# Shaping a nanobody interface on an anti-sigma factor antagonist

The target is an anti-sigma factor antagonist from Bacillales, and the binder is a nanobody.

Target sequence: MFTFNIIRENEDNAVIYFLGDLDIEVTEMMEDEIFPSLQSFKTIDINLSNVPFVDSTGIGLLINLIETLKKDEVVITISDVAPQVKDIFEIIQLPDILGHETFK

Starting nanobody sequence: EVQVVESGGGLVQPGGSLRLSCAASGFTINSGTVTMGWYRQAPGNQHERVAIIFGGFVPIYPDSVKGRFTISRDNAKNTGYLQMNSLKSEDTAVYYCATFPFKPGSGPSPYWGQGTQVTVSS

Predicted starting complex, target first:
């Protein structure tokens, strides 16, 4: 079962930890819980250390979240991507899509 | 067995159009767990992404082809397409349809077709 934890570093900055598989099951949580919880921050790091698997829908959800927050001028980074997920991100050329500066 | 087969390449003049096809078998091309993309490779270069669709989302294109290329899928035929308009000499390459791994235990390698040659020459 997928879940998330937000650690507020200060008024403007947060780290969000995703826990579990990032796939179609996350769609409603992303729209109804994750995105609304992140709108008030200026800088957000998305930690993927506890995400062992992503699929096509999961990657799409991640891209949509990041691009939507960037429209609100939020600075977004991604950290601690598990090796097997990093391999997928490299094969699809995700850093070219999101910008290489997005990945820490 | 999972396969994709590209077709529709050929020789065209600059400004011309081609539509490439990607016939899929062994899986459903419009599955939420399947990513489909079109890549191209000119001699001596790495694969360049020219279109990609993630399940349930709008297509993504690099600036080099945005507005000229359109990726689509026909679920009834289990076939993907790349419509290429306003072709330029720099579009000359072998074009590959790629599908990315399904569910767990899949390797990191996508399923590539054999490729179809597109040559844009006056």

Numbering runs sequentially along each chain and follows no antibody scheme. The site on the target combines a helical surface rich in isoleucine (I59, I63, I88, I91, I92 and I97) with a more polar stretch, D55 to T57, where a loop enters a helix. All structures and outcomes here are computed, and none has been tested by experiment. Each trial alters the best design so far, called the parent, and is judged against it.

## The three CDRs around the target's S56 and I92

Trial 1 changes CDR2: in the F54->I variant, predicted recognition of the target is poorer. The parent's F54 rests against the target's S56, I59, I63, I92 and I97, whereas the variant cannot be placed reliably. Isoleucine is also hydrophobic, but probably cannot span this patch as a flat ring does.

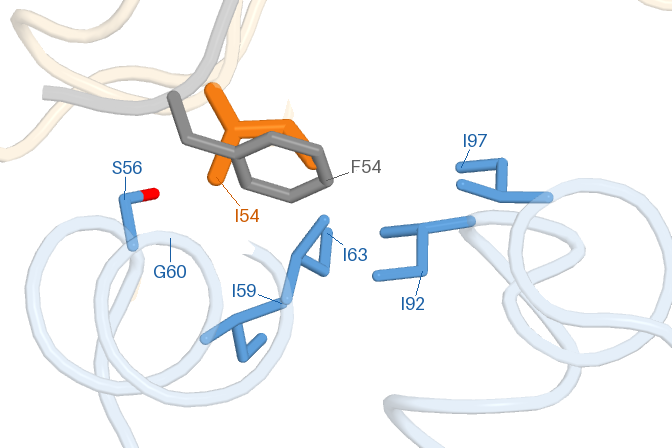
F54->I, with the old side chain in gray, the new one in orange, and target residues including I59, I63, I92 and I97 in blue. In every panel, a dashed line is a polar contact in that particular model; the text counts only contacts that most of the models share.

In trial 2, the modelled grip of the T35->S variant on the target tightens, and it becomes the parent. Either side chain at this CDR1 position hydrogen-bonds to the target's S56. Elsewhere, the binder's F54 and F57 lose touch with the target's S56 and T57, respectively. Removing a methyl group may ease crowding, but the contacts do not explain the gain.

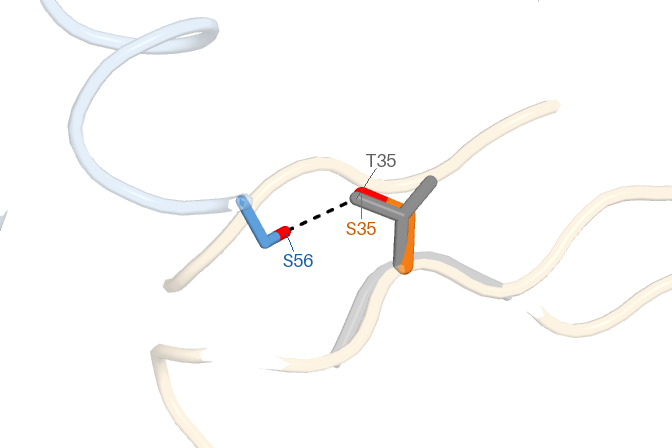
T35->S beside the target's S56.

Trial 3, the CDR3 change F102->L in the binder, is predicted to weaken binding. F102 lies against the target's F53, D55, S56, I59 and I88, while leucine holds no lasting contact, presumably for lack of reach and surface. The binder's F54 touches the target's S56 again, without making up the loss.

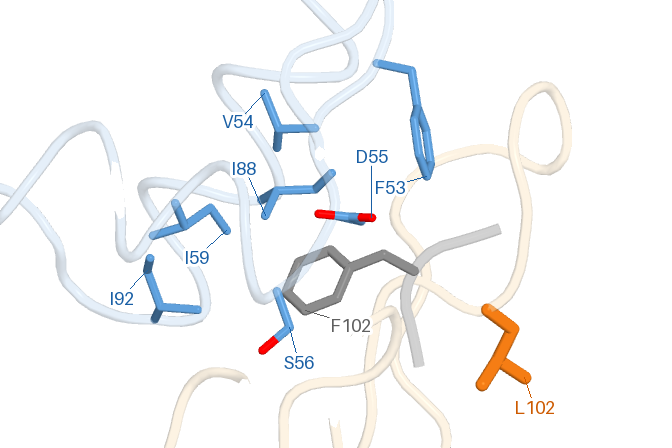
F102->L among target residues including F53, D55, S56, I59 and I88.

In trial 4, F54->Y greatly weakens predicted binding. The parent's ring sits among the target's I59, I63, I92 and I97, and no dependable bound arrangement emerges with tyrosine. The added hydroxyl plausibly finds neither room nor a hydrogen-bond partner among these nonpolar side chains.

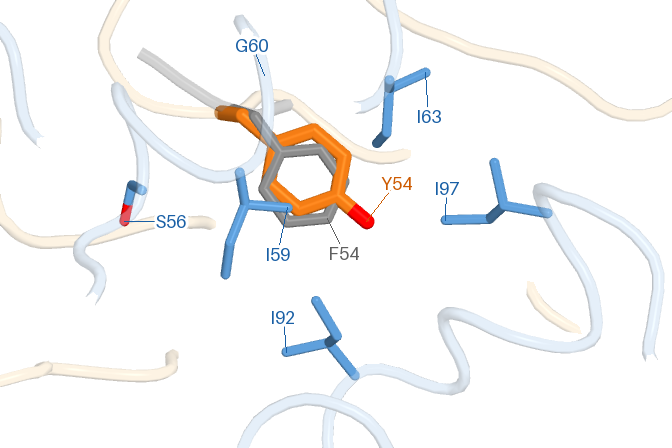
F54->Y near the target's I59, I63, I92 and I97.

Trial 5 pairs F54->I with P110->Y, and computed recognition of the target is far poorer. In the parent, F54 covers the isoleucine patch and CDR3's P110 leans on the target's I91; the variant's placement is uncertain. F54->I is unfavorable alone on the earlier parent, but the tyrosine's share cannot be separated.

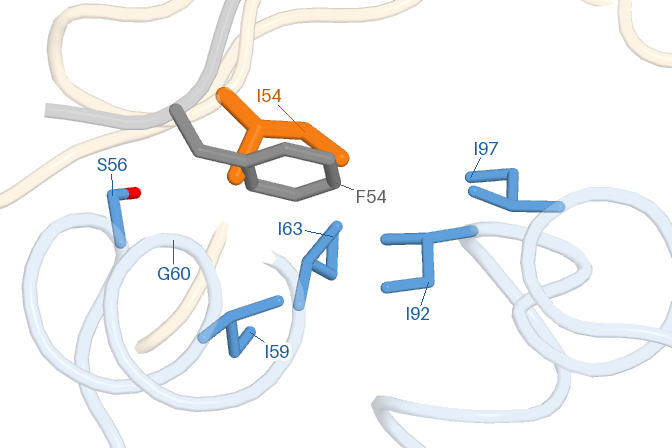
F54->I, one of the paired changes, with the target's I59, I63, I92 and I97.

In trial 6, the predicted grip of the F100->L variant loosens. This CDR3 phenylalanine touches the target's I91 and I92, whereas leucine reaches only I91. The binder's F54 and F57 recover their contacts with the target's S56 and T57, but covering I92 appears to matter more.

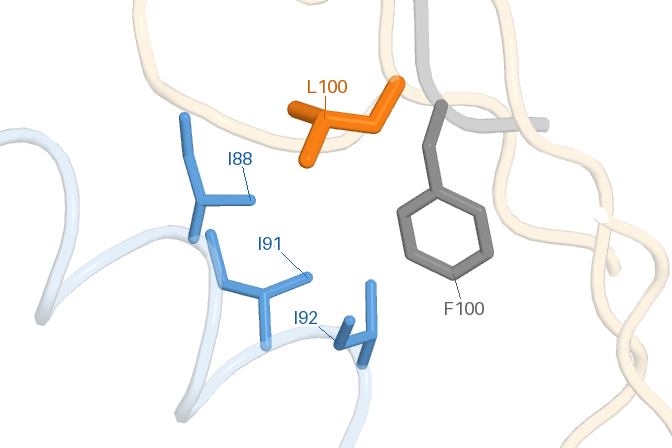
F100->L facing the target's I88, I91 and I92.

## CDR2 along the target's G60 to N64, with the other loops

Trial 7, the two-loop combination of F57->Y and F102->L in the binder, is expected to weaken binding sharply. The parent's F57 lies along the target's G60, L61 and N64, and its F102 bridges the target's F53 loop and I88. The variant yields no trustworthy complex. Leucine at 102 already fares worse alone, so the loss cannot simply be assigned to tyrosine.

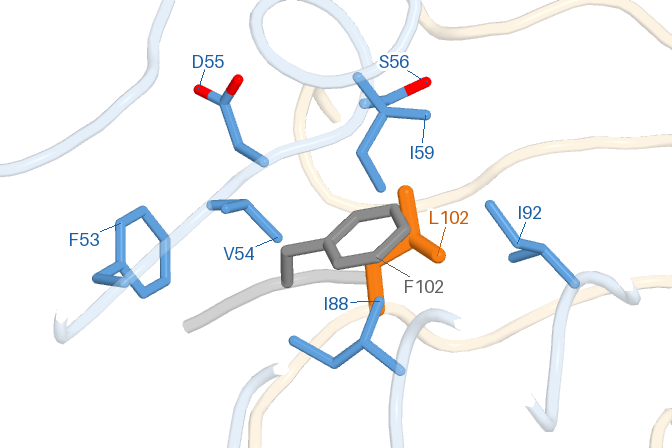
F102->L with the target's F53, D55, S56, I59 and I88.

In trial 8, F57->Y with P104->G greatly weakens modelled binding. In the parent, CDR3's P104 meets the target's F53; the variant's contacts cannot be read with confidence. Glycine may slacken the loop, and the recurrence of F57->Y casts suspicion on its hydroxyl, but neither change is isolated.

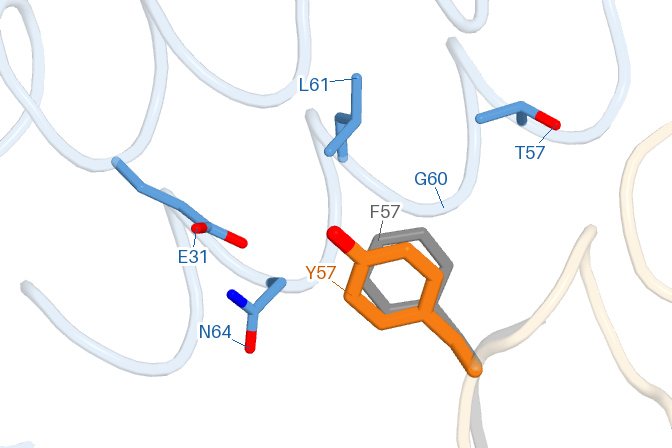
F57->Y beside the target's T57, G60, L61 and N64.

Trial 9 combines V34->N and F57->Q, and predicted recognition is poorer. The binder's residue 34 keeps its backbone hydrogen bond to the target's S56. Q57 touches the target's G60 and hydrogen-bonds to its backbone, but gives up the ring's contacts with L61 and N64. That may be a poor exchange, although N34 could also contribute.

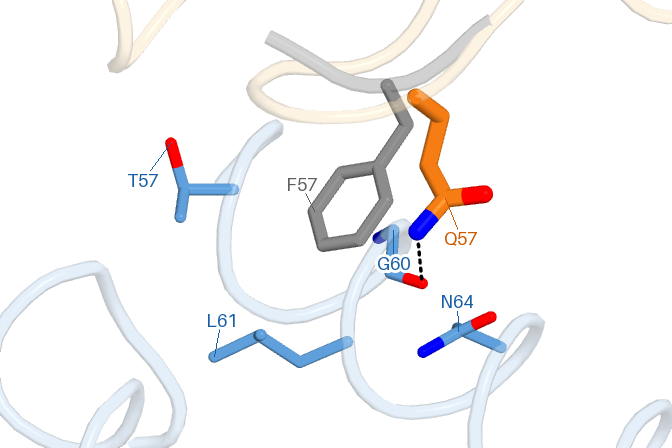
F57->Q beside the target's T57, G60, L61 and N64.

In trial 10, the computed grip of the variant carrying V34->E and F57->G loosens. The backbone bond from residue 34 to the target's S56 again survives, and the binder's F54 regains contact with that serine, but G57 makes no persistent contact. Losing the ring is a plausible cause, though the new charge cannot be ruled out.

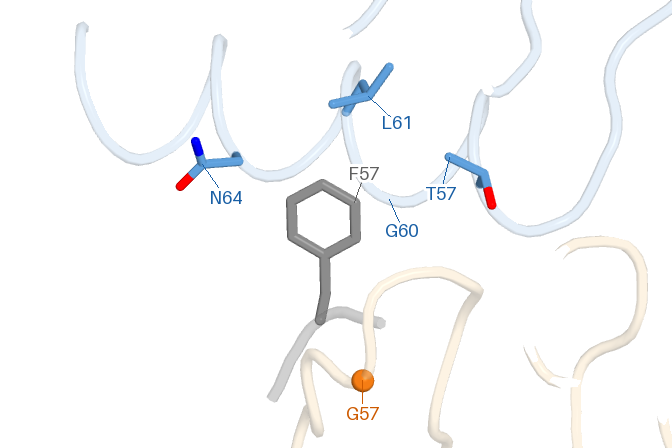
F57->G beside the target's T57, G60, L61 and N64.

## CDR1 at the start of the helix

Trial 11, the polar-to-hydrophobic change S35->L in the binder, weakens predicted binding. Leucine reaches the target's I92 but forfeits the hydrogen bond to S56. The binder's F54 gains contact with the target's S56 and G60, while its G32 loses the backbone-to-backbone bond with the target's T57. Together with the threonine result, this suggests that position 35 suits a very small side chain bearing a hydroxyl.

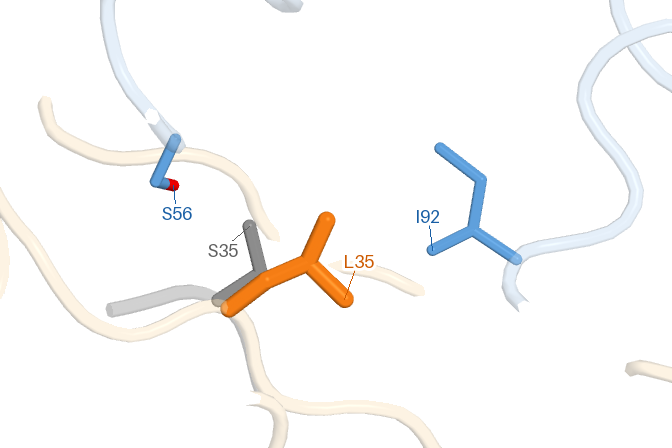
S35->L with the target's S56 and I92.

In trial 12, G32->P improves predicted binding and is carried forward. Proline preserves glycine's backbone hydrogen bonding to the target's T57 and adds contact with the target's I24. The gain may come from this nonpolar contact, from a stiffer CDR1, or from both.

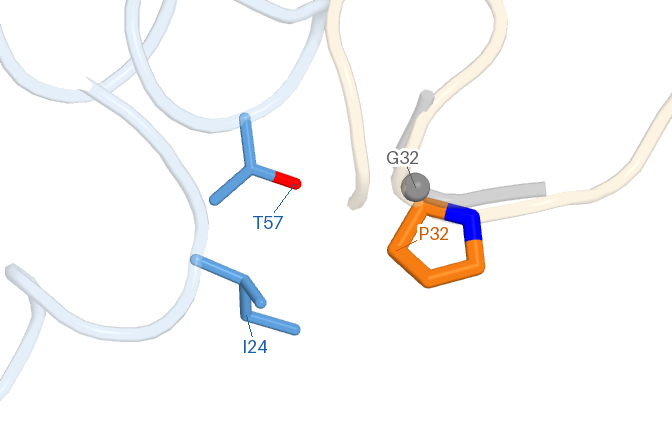
G32->P next to the target's I24 and T57.

Trial 13 introduces P32->F and P104->M, and modelled recognition is poorer. F32 retains proline's interactions with the target's I24 and T57, but M104 does not stay against the target's F53. That lost contact may account for the result, as may the flexibility that comes with removing both prolines.

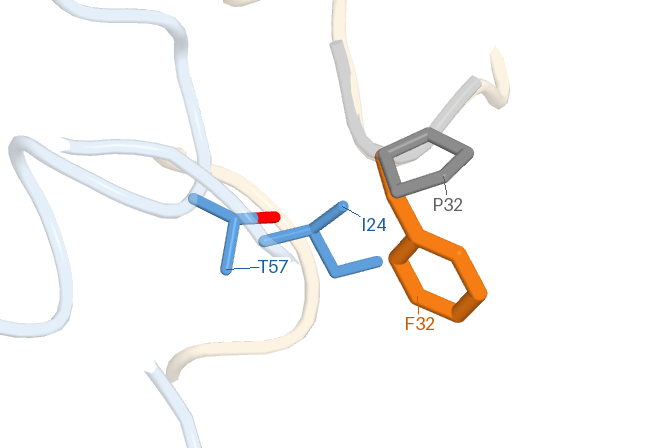
P32->F next to the target's I24 and T57.

## The isoleucine surface and its margins

In trial 14, the predicted grip of the F54->V variant loosens markedly. No reliable complex is found, and valine is probably too short to replace the ring between the target's I59, I63, I92 and I97. With isoleucine and tyrosine also disfavored, the patch appears to select for both size and nonpolar character.

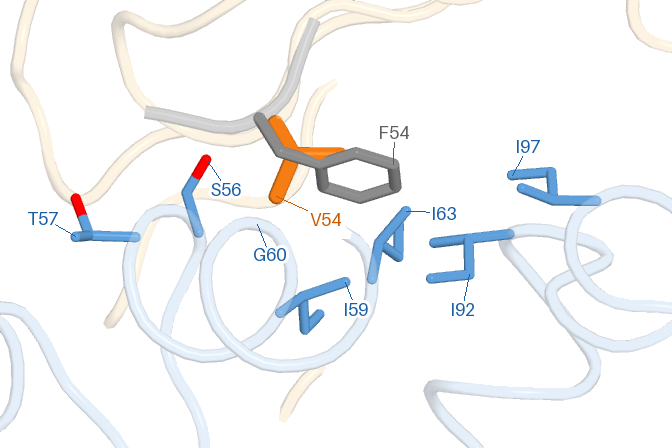
F54->V, laid onto the parent's pose, with the target's I59, I63, I92 and I97.

Trial 15, the CDR2 and CDR3 pairing of I60->V and P104->K in the binder, greatly strengthens predicted binding, and both changes pass into the parent. K104 keeps proline's contact with the target's F53 and adds a salt bridge to D21. V60 stays on the target's I97 but leaves I63.

Contacts also shift elsewhere. The binder's T33 forms a backbone-to-backbone hydrogen bond with the target's S56, its R49 hydrogen-bonds to Q93, and its V58 meets G60. Meanwhile the binder's Y39 releases the target's I92 and Q93, and its F57 leaves N64. Lysine is an attractive explanation, offering a hydrocarbon stem to a ring and a positive tip to a carboxylate, but neither change is tested alone.

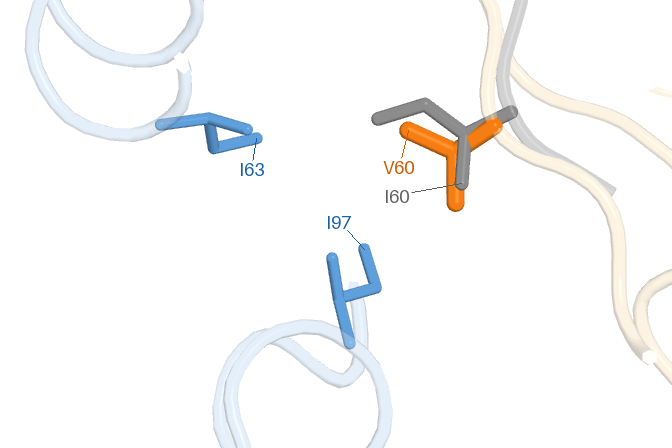
I60->V with the target's I63 and I97.

In trial 16, G56->N weakens computed binding. Neither residue at this CDR2 position engages the target consistently, so the contacts offer no explanation. The loop may need a backbone shape that glycine adopts more easily.

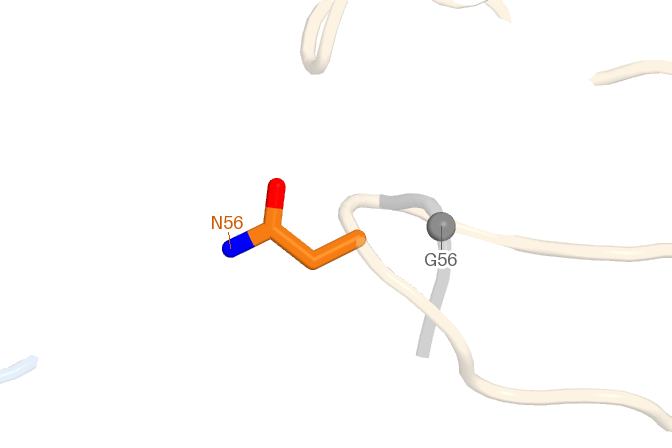
G56->N in the binder, with no target residue close enough to be drawn.

Trial 17 makes the change P110->K, and predicted recognition remains about the same, so the parent is retained. Lysine touches the target's I91 as proline does, presumably through its stem, and the binder's K104 gains some packing against the target's D21 with no evident benefit.

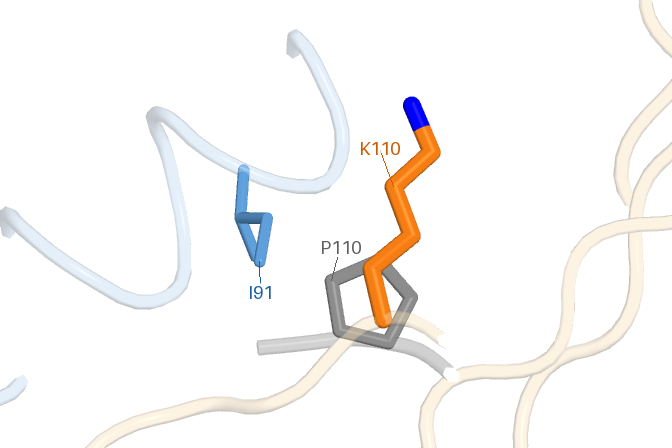
P110->K beside the target's I91.

## The interface as a whole

The best design is that of trial 15, carrying G32->P, T35->S, I60->V and P104->K. Its interface is modelled with confidence, and its predicted binding is far better than that of the starting nanobody.

Final sequence: EVQVVESGGGLVQPGGSLRLSCAASGFTINSPTVSMGWYRQAPGNQHERVAIIFGGFVPVYPDSVKGRFTISRDNAKNTGYLQMNSLKSEDTAVYYCATFPFKKGSGPSPYWGQGTQVTVSS

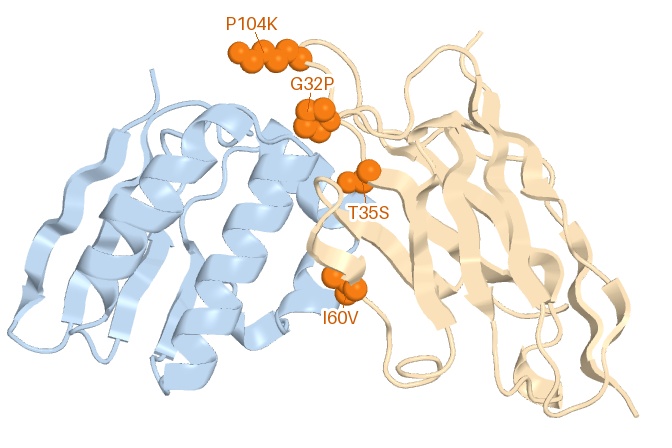
The final complex, with the target in pale blue, the binder in pale orange, and the side chains that differ from the start as orange spheres.

The predictions favor a binder that lays phenylalanine rings on the target's isoleucines: F54 against I59, I63, I92 and I97, F100 against I91 and I92, and F102 between D55, S56, I59, I88 and I92. At the target's S56 and T57, they favor backbone hydrogen bonds from CDR1, with serine at binder position 35 and a proline at 32 that also reaches I24. Lysine at 104, facing the target's D21 and F53, is favored together with valine at 60 on I97. Position 110 accepts proline or lysine.

The same predictions argue against smaller aliphatic residues at binder positions 54, 100 and 102, tyrosine at 54, a bulky nonpolar side chain at 35, and asparagine in place of G56. The binder's F57 is also best left alone, though on weaker evidence: it is not among the final interface contacts, and every variant replacing it carries a second change.